Nanobody variants against a transposase from Cyanobacteriota

Target transposase: MVAAQKNTIASQVETLARLYLEGNPAEISDEAIAQMCDWLMGEFQQLPLNLQFSDYMRYDNPKQMFADIERGHLWVSADSYDGSIYPNPIYGFIFLAMHDYDHYLTGSDFTLEGEIAAYNAAAKRAPSLTIQKILYSEIVLRSAAHLFLGHAPNPKVVFP

Starting nanobody, numbered sequentially along its chain: QLQLVESGGGLVQAGGSMRLSCAASGTIINFYVGWHRQAPGKQRELVARIGSDLAYYDDSVKGRFTISRDNTKNTVYLQMNSLKVEDTAVYYCAAIDDKNLWGPFTKYDYWGQGTQVTVSS

Predicted complex (target, then binder):
Amino acid sequence: MVAAQKNTIASQVETLARLYLEGNPAEISDEAIAQMCDWLMGEFQQLPLNLQFSDYMRYDNPKQMFADIERGHLWVSADSYDGSIYPNPIYGFIFLAMHDYDHYLTGSDFTLEGEIAAYNAAAKRAPSLTIQKILYSEIVLRSAAHLFLGHAPNPKVVFP
Amino acid sequence: QLQLVESGGGLVQAGGSMRLSCAASGTIINFYVGWHRQAPGKQRELVARIGSDLAYYDDSVKGRFTISRDNTKNTVYLQMNSLKVEDTAVYYCAAIDDKNLWGPFTKYDYWGQGTQVTVSS
Repeated sequence: MVAAQKNTIASQVETLARLYLEGNPAEISDEAIAQMCDWLMGEFQQLPLNLQFSDYMRYDNPKQMFADIERGHLWVSADSYDGSIYPNPIYGFIFLAMHDYDHYLTGSDFTLEGEIAAYNAAAKRAPSLTIQKILYSEIVLRSAAHLFLGHAPNPKVVFP
Repeated sequence: QLQLVESGGGLVQAGGSMRLSCAASGTIINFYVGWHRQAPGKQRELVARIGSDLAYYDDSVKGRFTISRDNTKNTVYLQMNSLKVEDTAVYYCAAIDDKNLWGPFTKYDYWGQGTQVTVSS
């Protein structure tokens, strides 16, 4: 039986984590980074949330985060975004807020399947293939690496 | 429910080798198992982790340490070669049930009590 050999979700986590951890940082043009940042600012303006930034994680579980979103508020952890492709860390914080809100809108948890659901929602709004590829790396590959490691990986963007 | 017991630590000269073992009280086939270490006055850090197919190493040990697993013996090993004084730490075995992976909310389910590794110059 397949189940007796391996958890299918865990096998996907390792496959995707390998792509991120062993992958070389992608070459992304300044123009593409600017387009990503402009898009993120537009996404930020659509968020119906009062954002606060924190230097540590404020939620013990997804239920607490979703309840806070229901009240129109979201904590964004500052320690989860270092060494990113963005010229200013504010864009990384906006990305994290948009991503957490996509989890809320899709009702997805933070398993790999939940991260893929959040990615699909964000990718549908993305204005270009290059932005979709950045989102795939930032949401799906990075999350698989995080799941495998048990902590945030060194930041990079990988085009597999 | 799962118990982890480390062994193999001790005193070793710089440049030497040592092998740590982490014996589990039950099957580990559905677990990610890792070695962490904590030096005096420092935070515990991941050294190496192994899933079913993937092994990860911290940059500080890459090329010197090798992690492996034997699921028939429910044991994970850490082979440490070319040891340096800065490798001195208590080494902990830890396991995560791969059904409990919840992104930033994931926590290690099980920890061993640790084994001391001391590297003298």

All structures and binding outcomes here are predicted by computation, and none is measured.

1. Q: The starting nanobody is the first incumbent, the best design so far. How does it fare with tyrosine 32 to glutamate in CDR1 and glycine 51 to lysine in CDR2? A: The variant scores far below it and is dropped. Tyr32 had hydrogen-bonded to the backbone of target Ala10 and rested against target Val13, Glu14 and Phe148, while Gly51 only grazed the last two. The variant cannot be placed reliably, so its contacts are unknown. Losing the ring, crowding position 51, or both could be responsible.

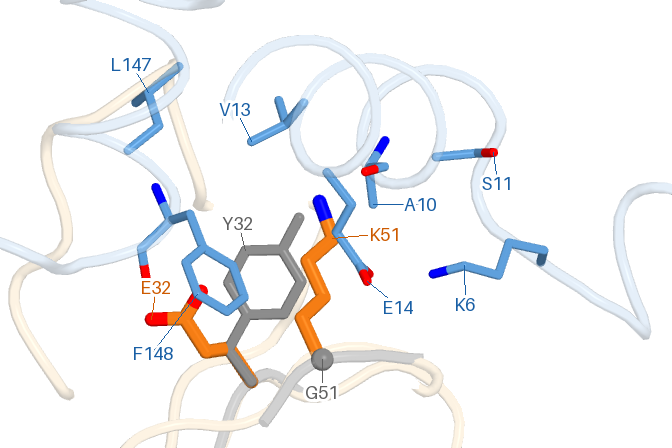
Tyrosine 32 to glutamate and glycine 51 to lysine are laid onto the earlier pose near target Glu14 and Phe148, with old side chains gray, new ones orange and target residues blue. Dashes in these pictures mark polar contacts in a single prediction; the text follows the consensus of the predictions, so the two can differ.

2. Q: What comes of tyrosine 32 to phenylalanine in CDR1 with tryptophan 102 to glutamine in CDR3? A: A predicted gain, and both edits enter the incumbent. Without the hydroxyl, Phe32 loses the hydrogen bond to target Ala10 but still packs against target Ala10, Val13 and Phe148. Trp102 had leaned on target Pro62, whereas Gln102 hydrogen-bonds to target Asp109 and the backbone of target Phe110. An amide plausibly suits the polar groups of that loop, though this step cannot divide the credit.

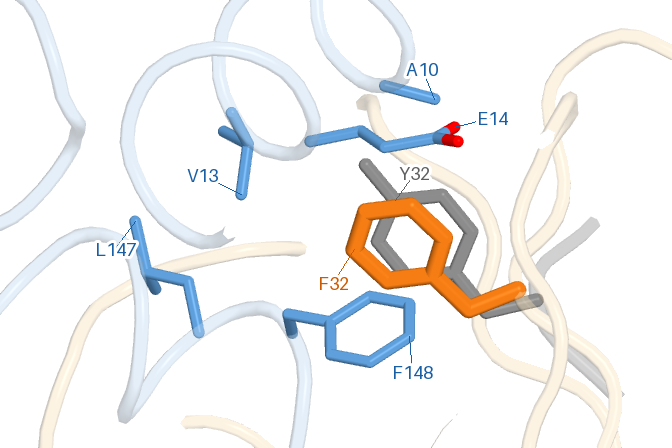
Tyrosine 32 to phenylalanine is shown with target Ala10, Val13 and Phe148.

3. Q: How does the incumbent respond to isoleucine 29 to threonine in CDR1 and glycine 51 to lysine in CDR2? A: With a large predicted loss, so neither edit stays. Ile29 had no consistent contact with the target, and Gly51 lay just within reach of target Glu14 and Phe148. No dependable complex emerges. Lysine 51 is common to both losses so far, which suggests that its long side chain lacks room, even with a glutamate nearby to attract it.

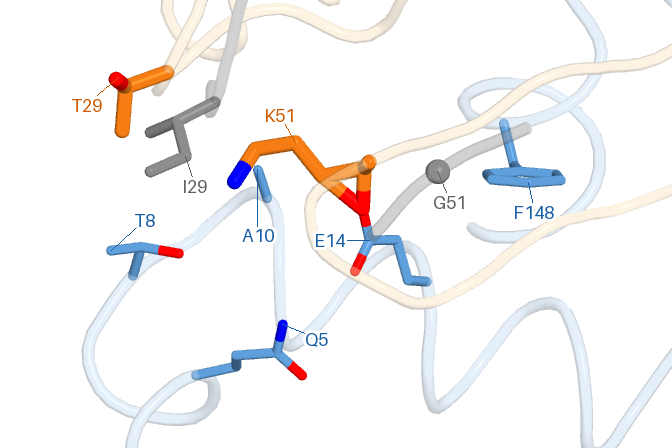
Glycine 51 to lysine and isoleucine 29 to threonine appear with target Gln5, Glu14 and Phe148.

4. Q: What about phenylalanine 32 to tyrosine in CDR1 with glycine 51 to serine in CDR2? A: The pair scores far below the incumbent. Tyr32 keeps target Val13 and Phe148 and exchanges target Ala10 for Leu147. Ser51 presses against target Glu14 and Phe148 and hydrogen-bonds to the glutamate. Binder Asp53 gains a backbone bond to target Arg18, but binder Leu54 loses its backbone bond to target Glu14 and its contact with target Ala17. Even a small side chain at 51 may unsettle the rest of CDR2.

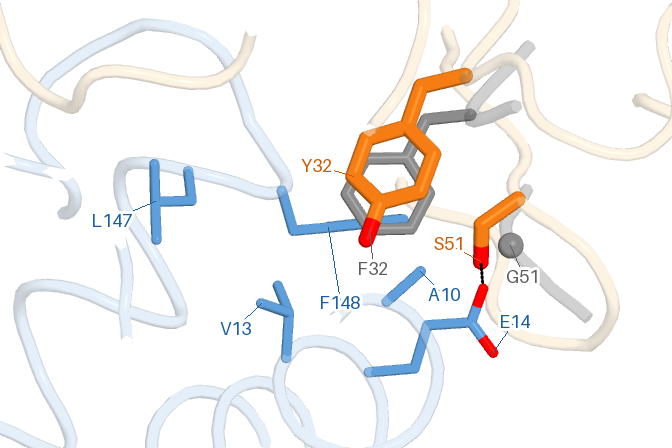
Phenylalanine 32 to tyrosine and glycine 51 to serine are drawn with target Val13, Glu14 and Phe148.

5. Q: Where do leucine 54 to glutamine in CDR2 and proline 104 to serine in CDR3 leave the design? A: Far below the incumbent. Leu54 had nestled among target Glu14, Ala17, Arg18 and Phe148, and Pro104 against target Met57 and Phe110. The variant has no trustworthy placement to inspect. Both edits put polar groups where nonpolar ones were packed, and removing proline may also loosen CDR3, so either could contribute.

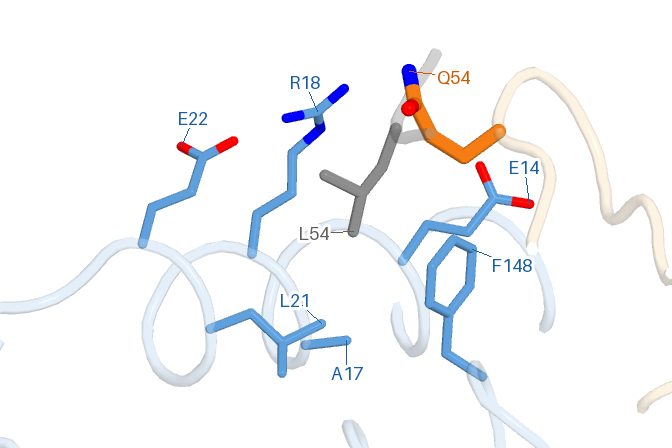
Leucine 54 to glutamine is shown with target Glu14, Ala17, Arg18 and Phe148.

6. Q: What follows from glycine 103 to tryptophan and proline 104 to isoleucine, neighbours in CDR3? A: A large predicted loss. Trp103 retains the backbone-to-backbone hydrogen bond with target Phe110, bonds to target Glu115 and reaches target Ser143, His146 and Leu147. Ile104 holds target Phe110 but gives up target Met57, and binder Gln102 loses its bond to target Asp109. The added contacts bring no net benefit, perhaps because glycine and proline support a loop shape that bulkier residues strain.

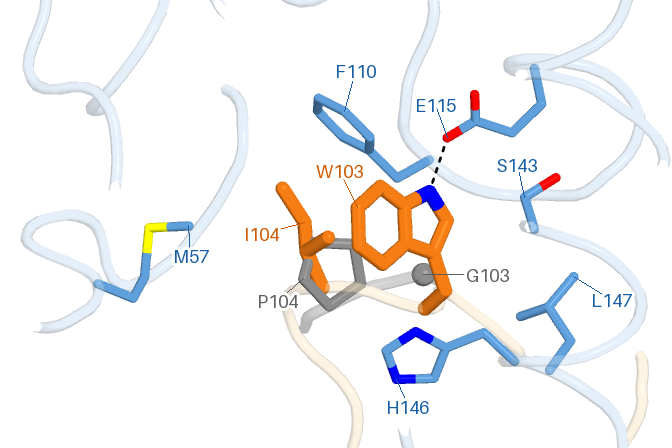
Glycine 103 to tryptophan and proline 104 to isoleucine appear with target Met57, Phe110, Glu115 and His146.

7. Q: How do leucine 101 to methionine and glycine 103 to tryptophan, both in CDR3, compare with the incumbent? A: They score far below it. Met101 touches target Leu147 as leucine did. Trp103 lies against target His146, but the backbone bond to target Phe110 is gone. Binder Gln102 loses its bond to target Asp109, and binder Asp98 moves from target Ala10 to Ser11. Bulk at 103 disturbing the loop is the likelier cause, although methionine is not tested alone.

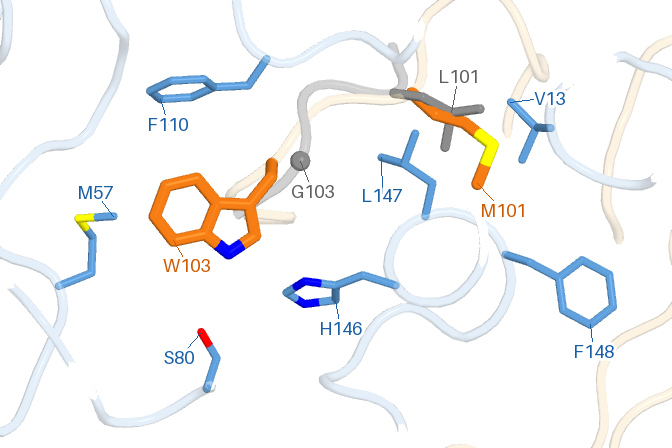
Glycine 103 to tryptophan and leucine 101 to methionine are drawn with target Phe110, His146 and Leu147.

8. Q: What is the effect of isoleucine 29 to serine in CDR1 with glycine 103 to tyrosine in CDR3? A: A predicted loss, and the incumbent stands. Position 29 has no lasting target contact before or after. Tyr103 preserves the backbone bond with target Phe110 and adds packing against target Ser143, His146 and Leu147. Binder Gln102, however, surrenders its bonds to target Asp109 and Phe110 and rests on target Thr111. A ring at 103 seems to fit only by displacing its neighbour.

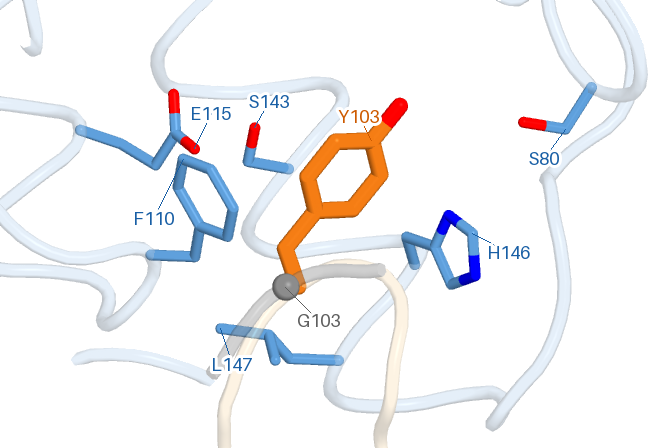
Glycine 103 to tyrosine is shown with target Phe110, Ser143, His146 and Leu147.

9. Q: How does phenylalanine 32 to tyrosine in CDR1 fare alongside leucine 101 to isoleucine in CDR3? A: The variant scores below the incumbent. Tyr32 stays on target Val13 and Phe148 and touches target Glu14 in place of Ala10, while Ile101 keeps leucine's contact with target Leu147. Isoleucine branches closer to the backbone and might suit the loop less well, but such similar contacts do not explain the loss.

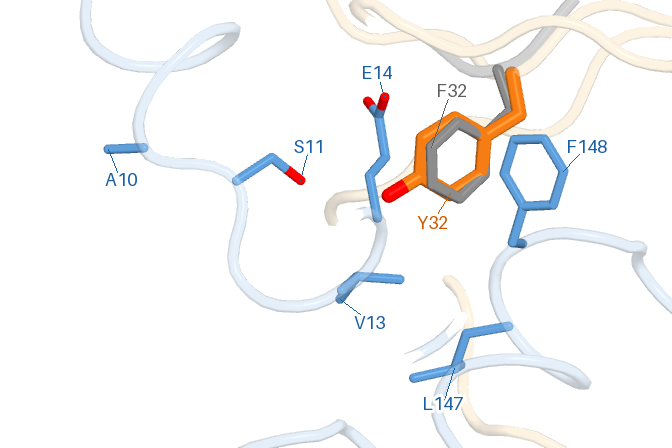
Phenylalanine 32 to tyrosine appears with target Val13, Glu14 and Phe148.

10. Q: What happens with aspartate 53 to glutamate in CDR2 and threonine 106 to valine in CDR3? A: The result is about level with the incumbent, which is retained. Asp53 had formed a salt bridge with target Arg18 while sitting near the like charge of target Glu14. Glu53 has neither interaction but keeps the backbone bond to that glutamate, so losing an attraction and a repulsion may cancel out. Thr106 had brushed target Leu147, and Val106 meets target Gly150. Binder Tyr56 trades target Phe148 for Leu21.

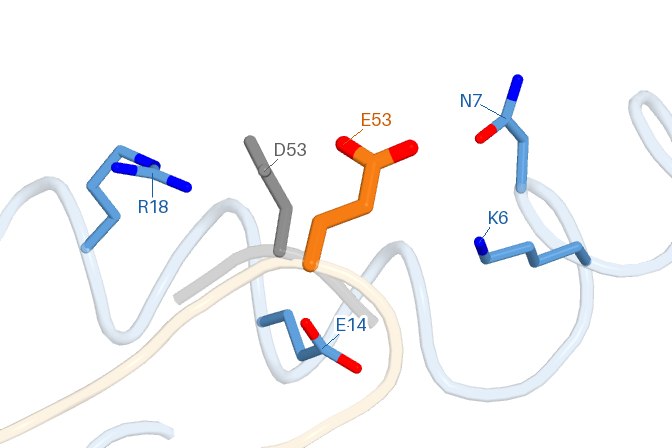
Aspartate 53 to glutamate is drawn with target Glu14 and Arg18.

11. Q: What does phenylalanine 32 to tyrosine in CDR1 give when paired with lysine 99 to serine in CDR3? A: Essentially no predicted change, and neither edit is adopted. Tyr32 recovers its hydrogen bond to the backbone of target Ala10 and packs against target Val13, Glu14 and Phe148. Ser99 skims target Asn7, where lysine had no regular partner. Unless the edits offset each other, either ring can serve at 32, which points toward the companion edits in steps 4 and 9.

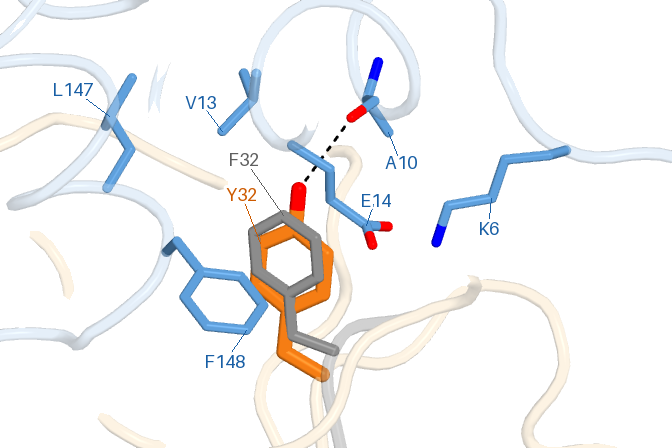
Phenylalanine 32 to tyrosine is shown with target Ala10, Val13, Glu14 and Phe148.

12. Q: How does the design take phenylalanine 32 to arginine in CDR1 and leucine 54 to asparagine in CDR2? A: It suffers a large predicted loss. Phe32 and Leu54 had both touched target Phe148, and between them covered the helix face bearing target Ala10, Val13 and Ala17. The prediction settles on no reliable arrangement for the variant. A charged group and a short amide are probably poor covers for this largely nonpolar surface.

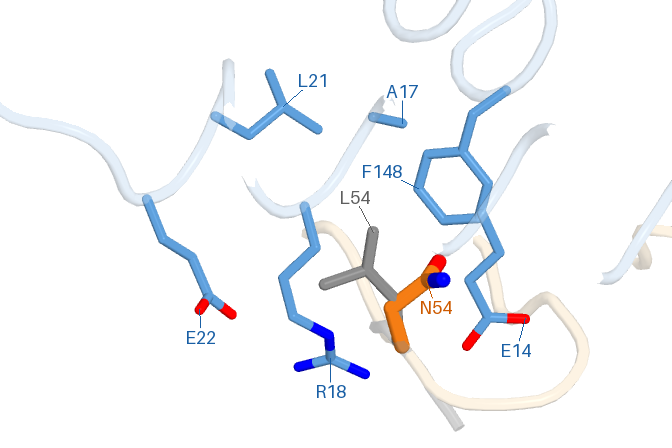
Leucine 54 to asparagine is laid onto the earlier pose beside target Ala17, Arg18 and Phe148.

13. Q: What results from glycine 51 to glutamate in CDR2 and aspartate 98 to glutamate in CDR3? A: The variant falls far below the incumbent. Glu51 pushes against target Phe148 and Glu14, bringing two negative charges together. Binder Ser52 loses its backbone bond to that glutamate, and binder Leu54 leaves target Ala17. Asp98 had hydrogen-bonded to the backbone of target Ile9 and Ala10, but the longer Glu98 finds no stable partner. Either edit could hurt. Positive, neutral and negative replacements at 51 all accompany large losses, suggesting that space is the main constraint there.

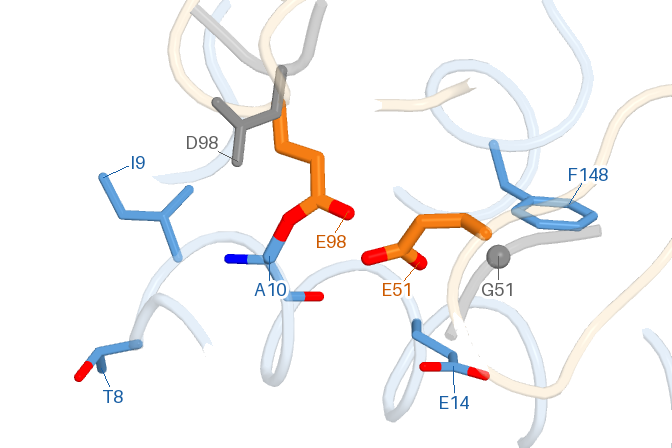
Glycine 51 to glutamate and aspartate 98 to glutamate appear with target Ile9, Ala10, Glu14 and Phe148.

14. Q: Where does a variant with aspartate 98 to leucine and phenylalanine 105 to threonine, both in CDR3, score? A: Below the incumbent. Leu98 still touches target Ala10, but its side chain cannot make aspartate's hydrogen bonds. Phe105 had spanned target Tyr59, Asp60, Asn61, Pro62 and Phe110, of which the small Thr105 reaches only Asp60 and Phe110. Binder Gln102 also parts from target Asp109. Lost hydrogen bonds and thinner packing are both plausible causes.

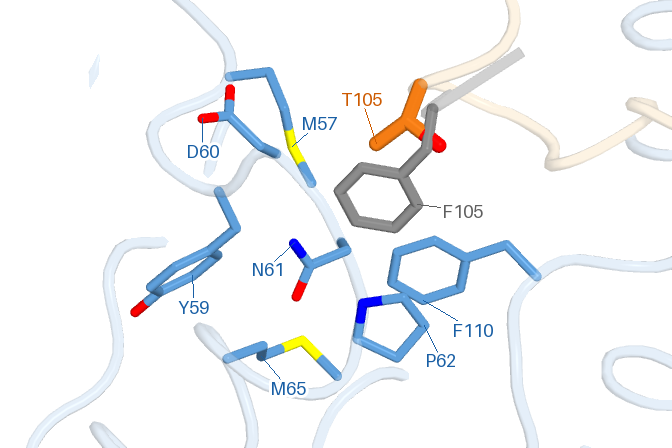
Phenylalanine 105 to threonine is drawn with target Tyr59, Asp60, Pro62 and Phe110.

15. Q: What do phenylalanine 32 to leucine in CDR1 and arginine 49 to phenylalanine in the framework produce? A: A large predicted loss. Arg49 had lain along target Phe148 and Leu149 and hydrogen-bonded to their backbone, which a phenyl ring cannot do. Leucine keeps position 32 nonpolar but lacks the flat face that met target Val13 and Phe148. The modelled complex is too uncertain to show which change matters more.

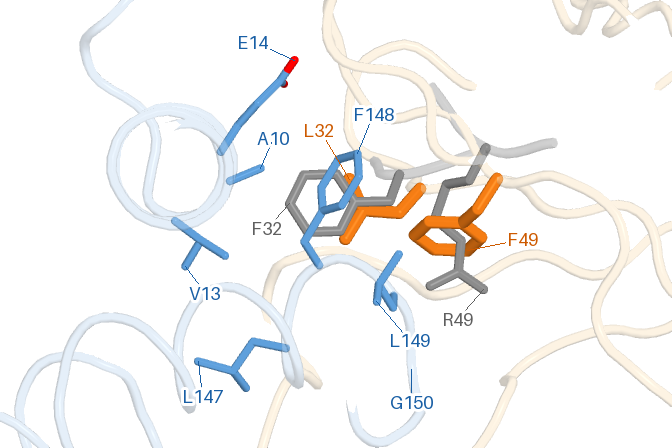
Phenylalanine 32 to leucine and arginine 49 to phenylalanine are shown with target Val13, Phe148 and Leu149.

16. Q: How do aspartate 98 to arginine and glycine 103 to arginine play out in CDR3? A: They score below the incumbent. Arg98 loses the bonds to the backbone of target Ile9 and Ala10 and only grazes target Ala10 and Ser11. Arg103 keeps the backbone bond with target Phe110, forms a salt bridge with target Glu115 and touches target His146, yet binder Gln102 loses its bonds to target Asp109 and Phe110. The new charge pair apparently cannot repay the disruption around it.

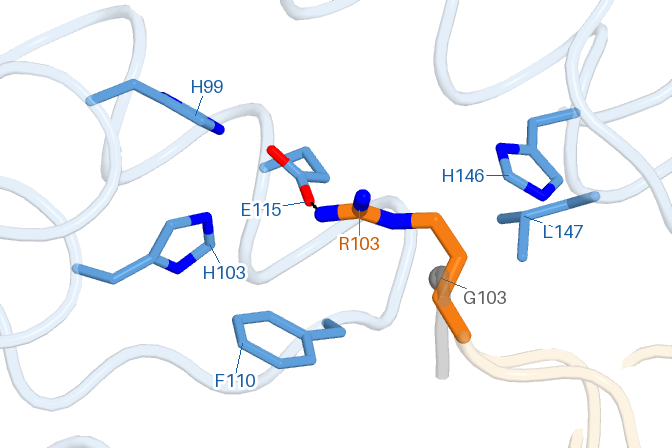
Glycine 103 to arginine appears with target Phe110, Glu115 and His146.

17. Q: What about aspartate 53 to serine in CDR2 with lysine 99 to asparagine in CDR3? A: This variant scores above the incumbent and replaces it. Ser53 gives up the salt bridge with target Arg18, but its backbone bonds to both target Glu14 and Arg18, and its hydroxyl bonds to the glutamate. Asn99 hydrogen-bonds to target Asn7, where lysine made no steady contact. Binder Ser52 also reaches target Lys6. Replacing a repelling charge with a hydrogen-bond donor probably helps, though the edit at 99 may contribute as much.

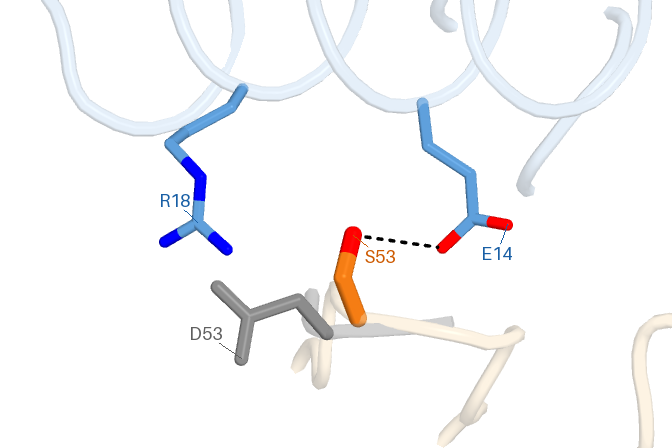
Aspartate 53 to serine is drawn with target Glu14 and Arg18.

18. Q: What follows from alanine 55 to threonine in CDR2 and glutamine 102 to asparagine in CDR3? A: A predicted gain, and both edits are kept. Neither residue at 55 makes a lasting target contact. The shorter Asn102 lets go of target Asp109, hydrogen-bonds to the backbone of target Phe110 and Thr111, and packs against that phenylalanine. A closer fit to this loop's backbone may explain the gain, although an indirect effect of Thr55 cannot be excluded.

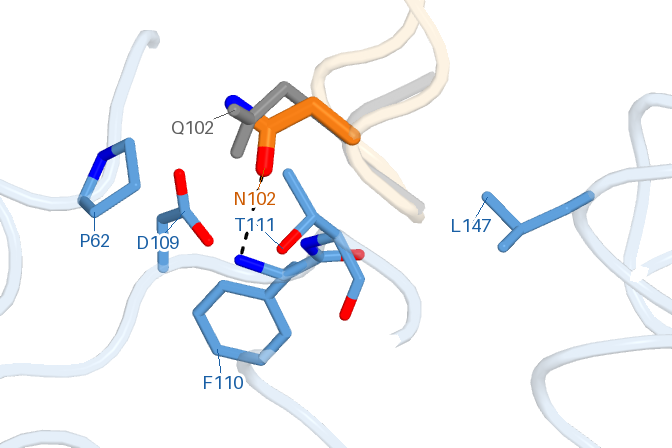
Glutamine 102 to asparagine is shown with target Asp109, Phe110 and Thr111.

The best design carries Phe32, Ser53, Thr55, Asn99 and Asn102 from steps 2, 17 and 18. It scores far above the starting nanobody, and its interface is predicted with confidence.

Final nanobody: QLQLVESGGGLVQAGGSMRLSCAASGTIINFFVGWHRQAPGKQRELVARIGSSLTYYDDSVKGRFTISRDNTKNTVYLQMNSLKVEDTAVYYCAAIDDNNLNGPFTKYDYWGQGTQVTVSS

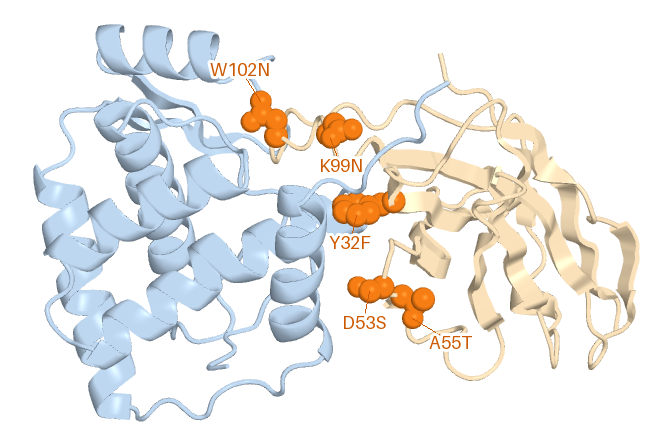
The whole final complex has the target in pale blue, the binder in pale orange and the side chains that differ from the start as orange spheres.

On the target's helical surface around Val13, Ala17 and Phe148, the predictions favor an aromatic ring at binder position 32 and a nonpolar leucine at 54, with binder Arg49 bonding to the backbone of target Leu149 and binder Leu101 covering target Leu147. Around target Glu14 they favor small neutral hydrogen-bond donors, as in binder Ser52 and Ser53, and glycine at 51. Near target Lys6, Asn7 and Ala10, the preferred binder residues are short and polar: Asp98, which forms a salt bridge with that lysine in the final model, and Asn99.

At target Phe110, the predictions favor a short amide at binder position 102, followed by Gly103 bonding backbone to backbone, Pro104 against target Met57, and the broad ring of Phe105 across target Tyr59 to Pro62. Because the edits come in pairs, these preferences are inferences. The predicted losses argue against adding a side chain at 51, bulk at 103, charged or small polar replacements for the packing residues at 32, 54, 104 and 105, and giving up the hydrogen bonds of Arg49 or Asp98.